Interviewer: The target is an SH3 domain-containing protein from Halobacteria: MNPDESGTYRVTEAHESEFPDPITVSKGDEIEVSERDTEWDGWLWCVDSAGREGWIPASYVSCRNGTGTCLADYTATELTVSVGEQVVSHGSLGGWQWCETPDGAEGWIPSRNLRKT

The starting binder is a nanobody: EVQLVESGGGLVQPGGSLRLSCAASGFTLSSYIMSWVRQAPGKGLEWIGRIAPSGVIYYNPSLKSLVTISRDNSKNTLYLQMNSLRAEDTATYYCAKHNGPGLPPYDPLDGIDYWGQGTTVTVSS

In silico complex, binder last:
């Protein structure tokens, strides 16, 4: 993730979470890593042990021969946010920012829906 | 093997209605963002809308009044209902599967990894 984009942001366009059961893994978990090509550099398509599919940042996975070991806890959870909310971003990847609300909820928000304050 | 097969196209009079179907196989349709996209003869691709695993639906604002997207998970099938059709709606209509983890494309055509072969709708009197 790019930490240069961390800081306080304001939501300029609402975002509604699109995935009810996003891929969620813990450090040390073994996962399947697909050989799919993607236009989104820095992401790997994975299947967790529960059968959930999703994209995980490549820096979070030690990949070898179609399998991987998670290097950190990770979830593809998106935040549902309304215009005017303030959030703290902890970095960006591929047009998304990993954010935290004042209530302590964490998740992804599209960079285009945010403006640094 | 992922397959997307559109059907329901054909000739329709102006003001008419049409329901397109997209039968999906090789994956669970409700686990991915799915889009409808069209291409009029000699024109570029125009995104119509999408439905996400959560059930949230986003539409191209210019088409929102004309279309309704739905799916039937038990049949692994995506639908596009079109109403009040006009000659400018003549196009080939495609369903498309996204490969993102719910990362919304800021370009709605981003992240598409599979396309159907399309079904042609002709609006003519």

Where do they meet?

Designer: Numbering sequentially along each chain, the binder's CDR2 loop lies against target Glu16 to Phe19, with binder Arg50 forming a salt bridge to target Glu18. CDR3 reaches across target Trp40, Trp43, Trp55 and Trp96, and out to target Arg36 and Arg112. All structures and outcomes here are computational predictions about the interface, not measurements.

Interviewer: Binder Ile33 rests on target Phe19, and binder Ser54 hydrogen-bonds to the backbone of target Ser17 and Glu18. Does binding survive p.Ile33Lys with p.Ser54Leu intact?

Designer: No, it is predicted to weaken, and no reliable pose emerges. Leucine lacks serine's hydroxyl and lysine puts charge beside an aromatic ring, so either could be responsible.

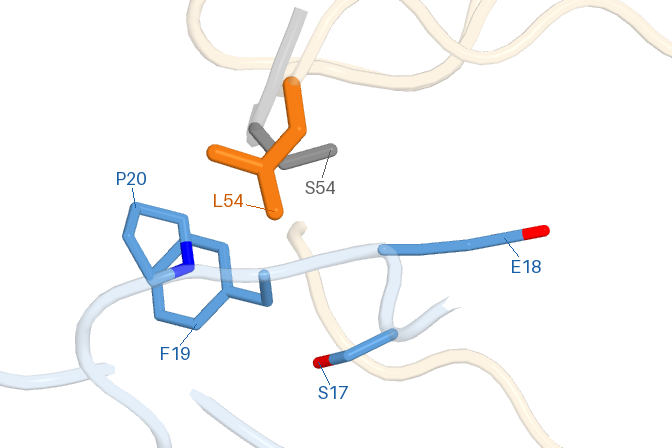
The p.Ser54Leu site by target Ser17 to Pro20, with the old side chain gray, the new orange and target residues blue. In every panel, a dashed line is a polar contact in that particular model; the discussion ignores those that don't recur across predictions.

Interviewer: Binder Val56 touches target Glu16 and Glu18, and binder Pro101 touches target Trp55. How would you categorise p.Val56Ala with p.Pro101Ala?

Designer: Affinity-neutral, as modelled, so the start remains the working design. Ala56 keeps target Glu16, Ala101 meets target Phe19, and binder Asp110 gains target Trp40. The new contacts may offset those lost.

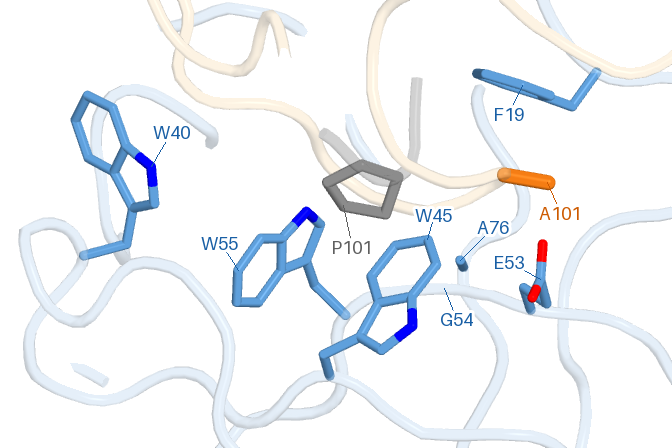
The p.Pro101Ala site among target Phe19, Trp40, Trp45 and Trp55.

Interviewer: Binder Pro53 sits against target Phe19, while binder Gly100 grazes target Phe19, Trp45 and Trp55. Is the mutant with p.Pro53Ser and p.Gly100Gln stronger or weaker than the working design?

Designer: Weaker, by prediction, with no dependable placement. Serine may give up proline's packing, or glutamine may crowd the aromatic rings.

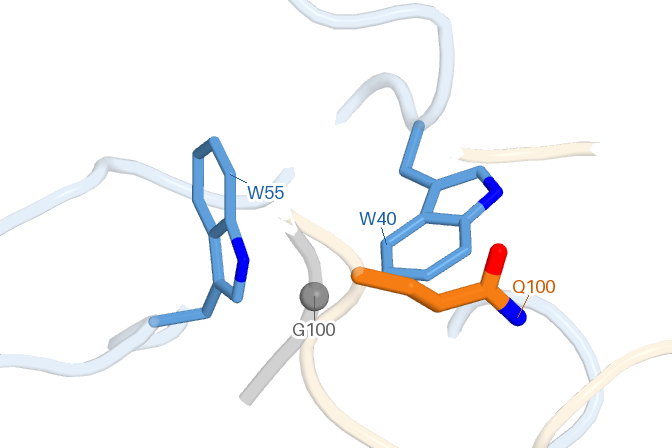
The p.Gly100Gln substitution laid onto the earlier pose, near target Trp40 and Trp55.

Interviewer: Binder Ser31 brushes target Phe19, Ala52 contacts target Glu18, and Asn99 skims target Arg36 and three tryptophans. How do you rate p.Ser31Gly, p.Ala52Val and p.Asn99Arg together?

Designer: Harmful to predicted binding, most likely. The pose is uncertain. Arginine could repel target Arg36, but its effect cannot be separated from the others.

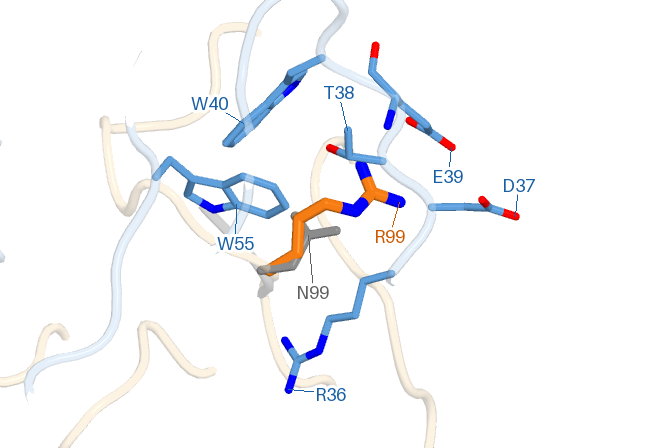
The p.Asn99Arg substitution laid onto the earlier pose, near target Arg36, Trp40 and Trp55.

Interviewer: From those light Asn99 contacts and binder Pro101 on target Trp55, would p.Asn99Asp with p.Pro101Ser make a stronger or weaker candidate?

Designer: Stronger, it seems from the prediction, and both enter the working design. Asp99 forms a salt bridge with target Arg36 and lies against target Trp45. Ser101 meets target Phe19, and the backbone of binder Pro104 hydrogen-bonds to target Trp55. Charge pairing plausibly helps, though neither substitution is isolated.

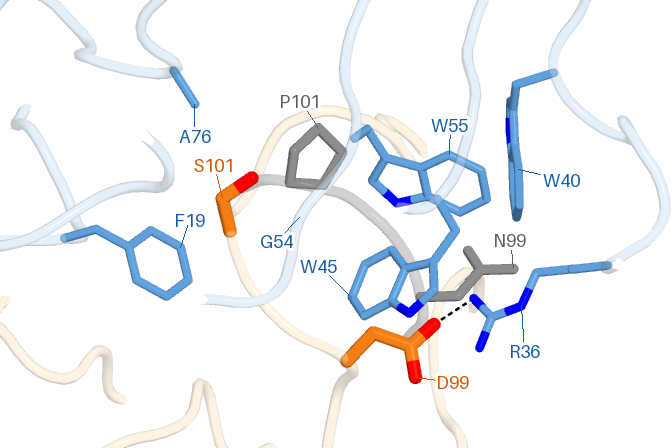
The p.Asn99Asp and p.Pro101Ser sites with target Phe19, Arg36, Trp45 and Trp55.

Interviewer: Binder Gly102 lightly touches target Phe19, Glu78 and Trp96, and binder Leu103 nestles among target Trp43, Ala76, Trp96 and Trp108. Does binding survive p.Gly102Tyr with p.Leu103Phe?

Designer: No, predicted binding weakens greatly, leaving no convincing pose. Two added rings may be more than this aromatic pocket can hold.

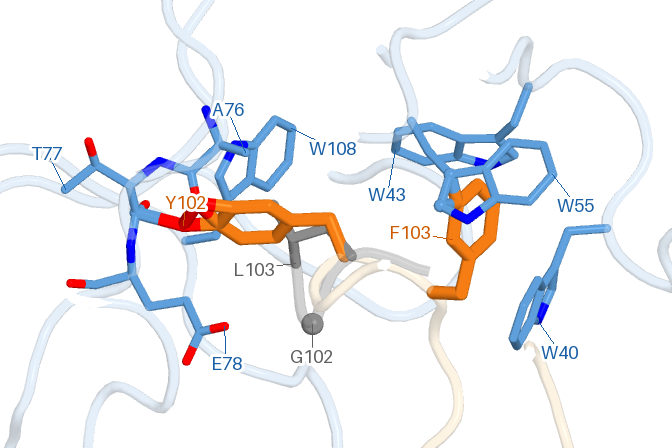
The p.Gly102Tyr and p.Leu103Phe sites with target Trp43, Ala76, Glu78 and Trp108.

Interviewer: Binder Val56 still contacts target Glu16 and Glu18, and Gly100 just reaches target Phe19, Trp45 and Glu53. Which category fits p.Val56Thr with p.Gly100Leu?

Designer: Strongly affinity-reducing in the prediction, and the binder cannot be placed reliably. Threonine is about valine's size, so I suspect bulk at position 100, as with glutamine.

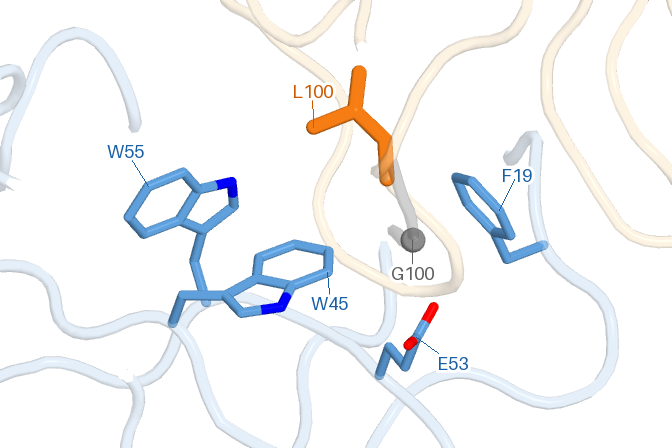
The p.Gly100Leu substitution laid onto the earlier pose, beside target Phe19, Trp45, Glu53 and Trp55.

Interviewer: Binder Leu103 occupies its pocket, Pro105 leans on target Trp40, and Pro108 has no steady partner. Is the mutant with p.Leu103Ile, p.Pro105Gly and p.Pro108Asp stronger or weaker?

Designer: Stronger, as computed, and all three carry forward. Ile103 keeps the same pocket, the Gly105 backbone hydrogen-bonds to target Gly94 and Trp96, and Asp108 forms a salt bridge with target Arg112. Removing prolines frees backbone amides and may let the loop settle differently, but the gain belongs to the set.

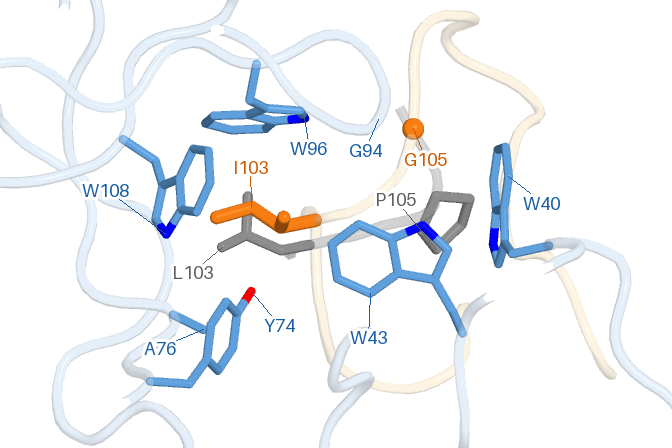
The p.Leu103Ile and p.Pro105Gly sites with target Trp43, Gly94, Trp96 and Trp108.

Interviewer: Binder Asp99 now touches target Trp45 and hydrogen-bonds to target Trp55. Binder Asp110 lies on target Trp40, near the like charge of target Glu39. Rate p.Asp99Asn with p.Asp110His.

Designer: Very harmful to modelled binding, most likely. Both new residues make only glancing contact, and binder Gly102 loses a backbone hydrogen bond to target Trp96. One or both carboxylates probably help position the loop.

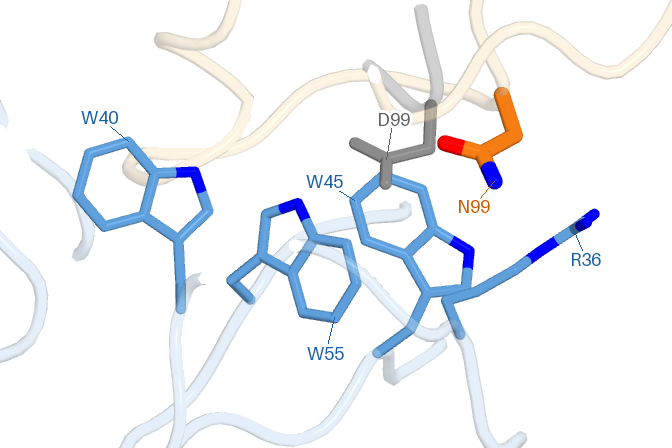
The p.Asp99Asn site with target Arg36, Trp40, Trp45 and Trp55.

Interviewer: Binder Ser54 and Tyr58 both hydrogen-bond to the target backbone and press against target Glu18. Would p.Ser54Tyr with p.Tyr58Asn be a stronger or weaker candidate?

Designer: Much weaker, the prediction suggests, with no trustworthy pose. Tyrosine probably cannot put its hydroxyl where serine's sits, and asparagine may be too short to replace Tyr58.

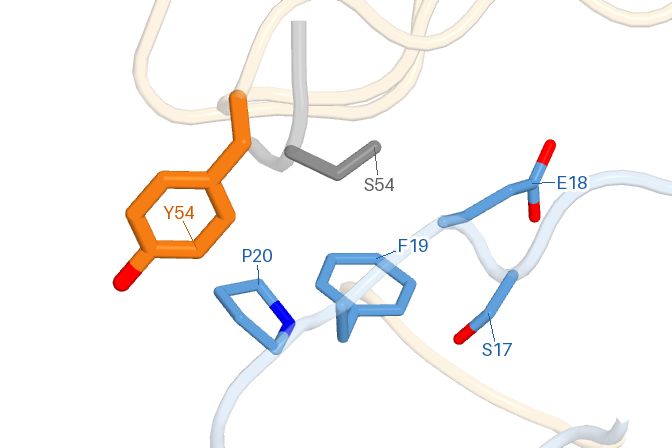
The p.Ser54Tyr site beside target Ser17 to Pro20.

Interviewer: Besides Ser54's bonds, the binder has backbone hydrogen bonds from Gly105 to target Gly94 and Trp96, and from Gly111 to target Glu39. Does binding survive p.Ser54Asn, p.Gly105Ile and p.Gly111Trp intact?

Designer: No, it is expected to weaken sharply, and the pose is unresolved. Three small hydrogen-bonding residues grow at once, and any could disturb the fit.

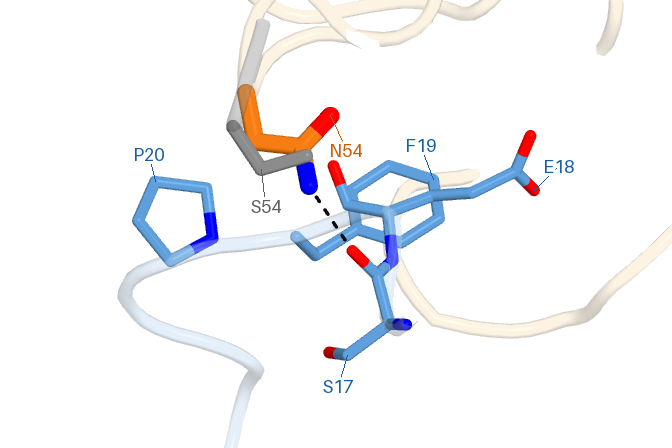
The p.Ser54Asn site beside target Ser17 to Pro20.

Interviewer: Binder Asp99 contacts target Trp45 and Trp55, and binder Ile103 sits in the tryptophan pocket. Categorise p.Asp99Ser with p.Ile103Ser.

Designer: Affinity-reducing, as modelled. Both serines hardly reach the target, although binder Pro104 picks up target Trp96 and Trp108. Serine seems too small and polar for the pocket, and losing aspartate may add to the cost.

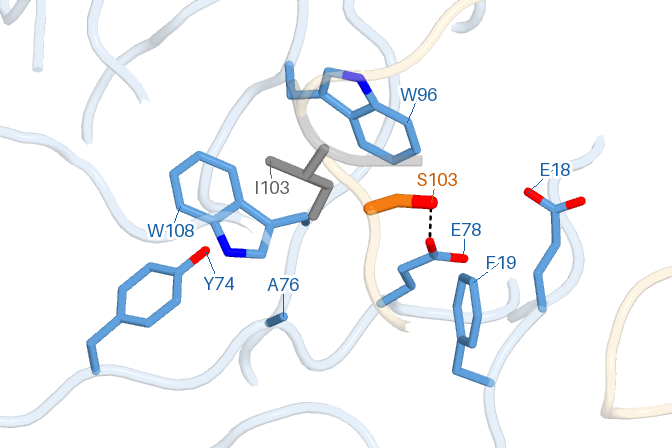
The p.Ile103Ser site with target Phe19, Ala76, Glu78, Trp96 and Trp108.

Interviewer: Binder Asp99 has those same partners, and Pro104 lies against target Trp40, Trp43, Trp55 and Gly94. Is the mutant with p.Asp99Tyr and p.Pro104Phe stronger or weaker?

Designer: Weaker, by prediction. Tyr99 contacts target Arg36, Trp45 and Trp55 but lacks the hydrogen bond. Phe104 only grazes target Trp40 and Trp96, and binder Gly105 loses both backbone bonds. Loop shape may matter more here than added aromatic surface.

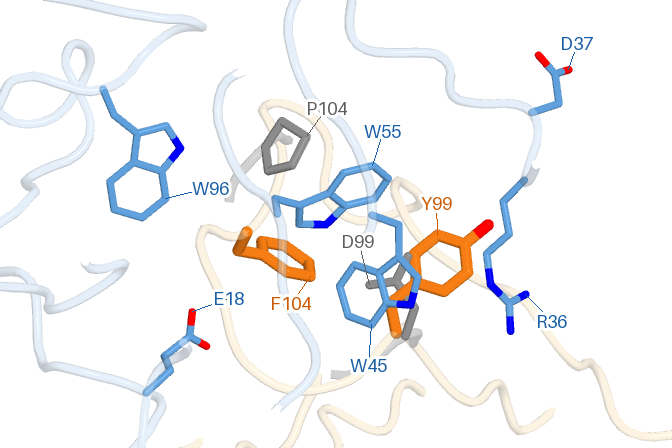
The p.Asp99Tyr and p.Pro104Phe sites near target Arg36, Trp45, Trp55 and Trp96, with the old binder laid onto the new pose.

Interviewer: Binder Ile33 touches target Glu18 and Phe19, while binder Ser54 and Tyr58 hold the nearby target backbone. How do you rate p.Ile33Val, p.Ser54Lys and p.Tyr58Lys?

Designer: Most likely very harmful, the prediction says, with no credible pose. Lysines might seem suited to this acidic stretch, but charge may not make up for serine's close hydrogen bonds. The other two substitutions could also contribute.

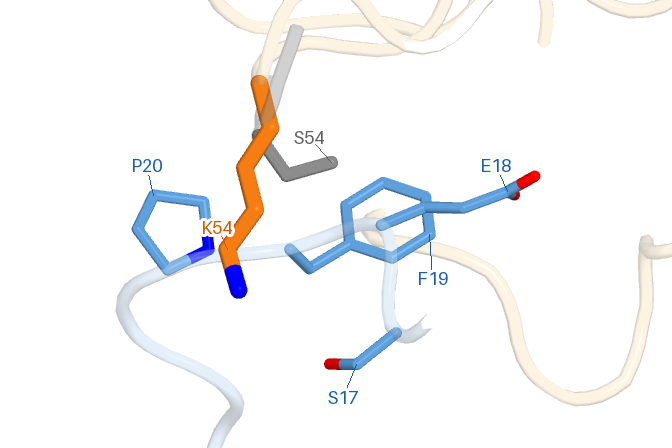
The p.Ser54Lys site beside target Ser17 to Pro20.

Interviewer: Binder Tyr58 bonds to the backbone of target Glu16 and touches target Glu18, while Gly100 skims target Phe19 and Trp45. Would p.Tyr58Lys with p.Gly100Ala be a stronger or weaker candidate?

Designer: Neither; it seems equivalent as modelled, and the working design stays. Lys58 makes only faint contact, Ala100 fits against target Trp45 and Glu53, and CDR3 trades some backbone bonds. Position 100 apparently has room for a methyl group, and Tyr58 looks dispensable.

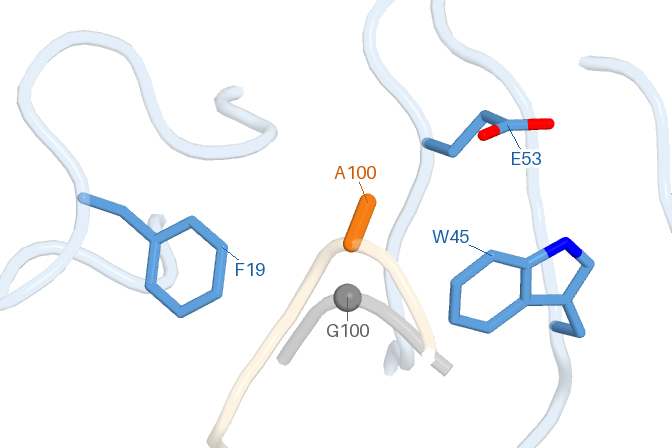
The p.Gly100Ala site with target Phe19, Trp45 and Glu53.

Interviewer: Binder Tyr58 has those same contacts, and the Gly111 backbone bonds to target Glu39. Does binding survive p.Tyr58Lys with p.Gly111Glu intact?

Designer: Yes, and it is predicted to improve, so both join the working design. Lys58 rests on target Glu18. Glu111 keeps the backbone bond and adds hydrogen bonds to target Trp40 and Trp55, though binder Tyr32 loses its bond to target Glu53. Tryptophan's ring NH can donate to a carboxylate, which may outweigh repulsion from target Glu39. Since the previous mutant also carries Lys58, Glu111 is the likelier contributor, though it is never tried alone.

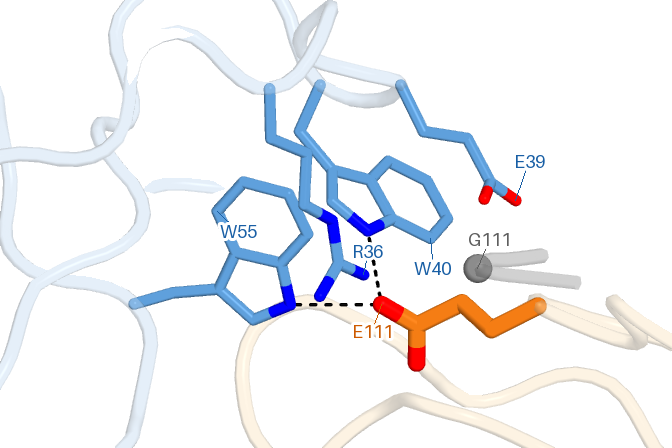
The p.Gly111Glu site with target Arg36, Glu39, Trp40 and Trp55.

Interviewer: Alongside those Glu111 bonds, binder Ser101 touches target Phe19 and Trp45, and Pro104 contacts target Trp40, Trp43, Trp55 and Trp96. Categorise p.Ser101Leu, p.Pro104His and p.Glu111Arg.

Designer: Strongly affinity-reducing, as computed. Leu101 and His104 scarcely engage, Arg111 shifts to target Asp37 while still touching target Trp55, and binder Asp107 loses its salt bridge to target Arg112. Lost packing and hydrogen bonds at the tryptophans are a plausible cause.

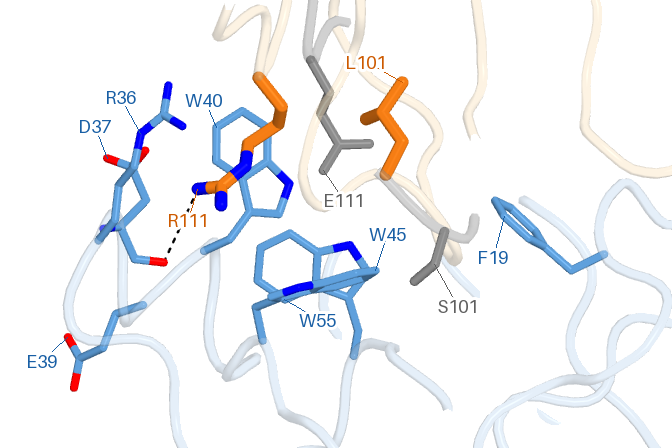
The p.Ser101Leu and p.Glu111Arg sites with target Phe19, Asp37, Trp45 and Trp55.

Interviewer: Binder Pro104 sits among those tryptophans, Gly105 now only brushes target Trp40 and Trp96, and Asp107 pairs with target Arg112. Is the mutant with p.Pro104Leu, p.Gly105Ala and p.Asp107Arg stronger or weaker?

Designer: Far weaker, by prediction. Yet Leu104 keeps three tryptophan partners, Ala105 meets target Phe19, and Arg107 forms salt bridges with target Glu18 and Glu78. The loop appears to rearrange, but these contacts do not explain the loss.

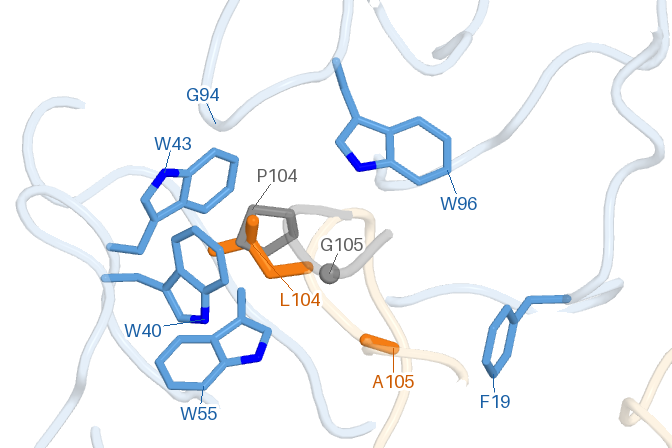
The p.Pro104Leu and p.Gly105Ala sites with target Phe19, Trp40, Trp43 and Trp55.

Interviewer: Which design is best overall?

Designer: The one carrying p.Tyr58Lys, p.Asn99Asp, p.Pro101Ser, p.Leu103Ile, p.Pro105Gly, p.Pro108Asp and p.Gly111Glu. Its predicted binding is far better than the start's, with moderate confidence in the interface.

Its sequence is: EVQLVESGGGLVQPGGSLRLSCAASGFTLSSYIMSWVRQAPGKGLEWIGRIAPSGVIKYNPSLKSLVTISRDNSKNTLYLQMNSLRAEDTATYYCAKHDGSGIPGYDDLDEIDYWGQGTTVTVSS

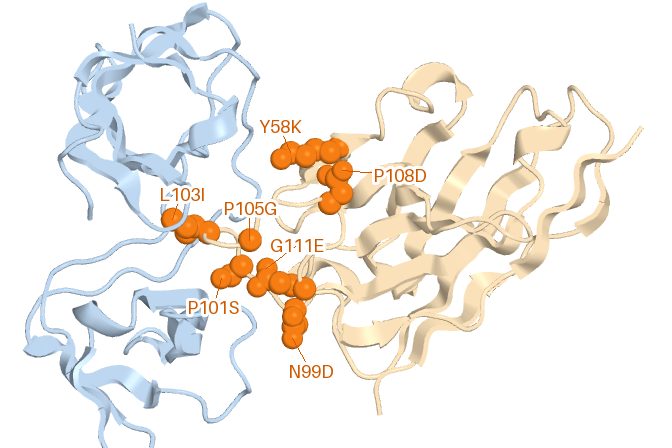
The whole final complex, with the target pale blue, the binder pale orange and side chains that differ from the start as orange spheres.

Interviewer: What does this target want from a binder?

Designer: The predictions favor a CDR3 that meets the target's tryptophans with compact nonpolar residues and well-placed acids. Binder Ile103 fills the pocket of target Trp43, Ala76, Trp96 and Trp108, while binder Pro104 covers target Trp40, Trp43 and Trp55. Binder Asp99 and Asp107 pair with target Arg36 and Arg112 respectively, and binder Glu111 accepts hydrogen bonds from target Trp40 and Trp55.

Around target Glu18 and Phe19, they favor keeping binder Ser54 for backbone bonding, Arg50 for the salt bridge, and Ile33 and Pro53 for packing. Binder positions 56 and 58 look more forgiving.

They disfavor mutants that replace Ser54 or Pro104, add bulk at 100 or 102, put serine or phenylalanine at 103, or remove the CDR3 acids. Because the substitutions always come in groups, each preference remains an inference.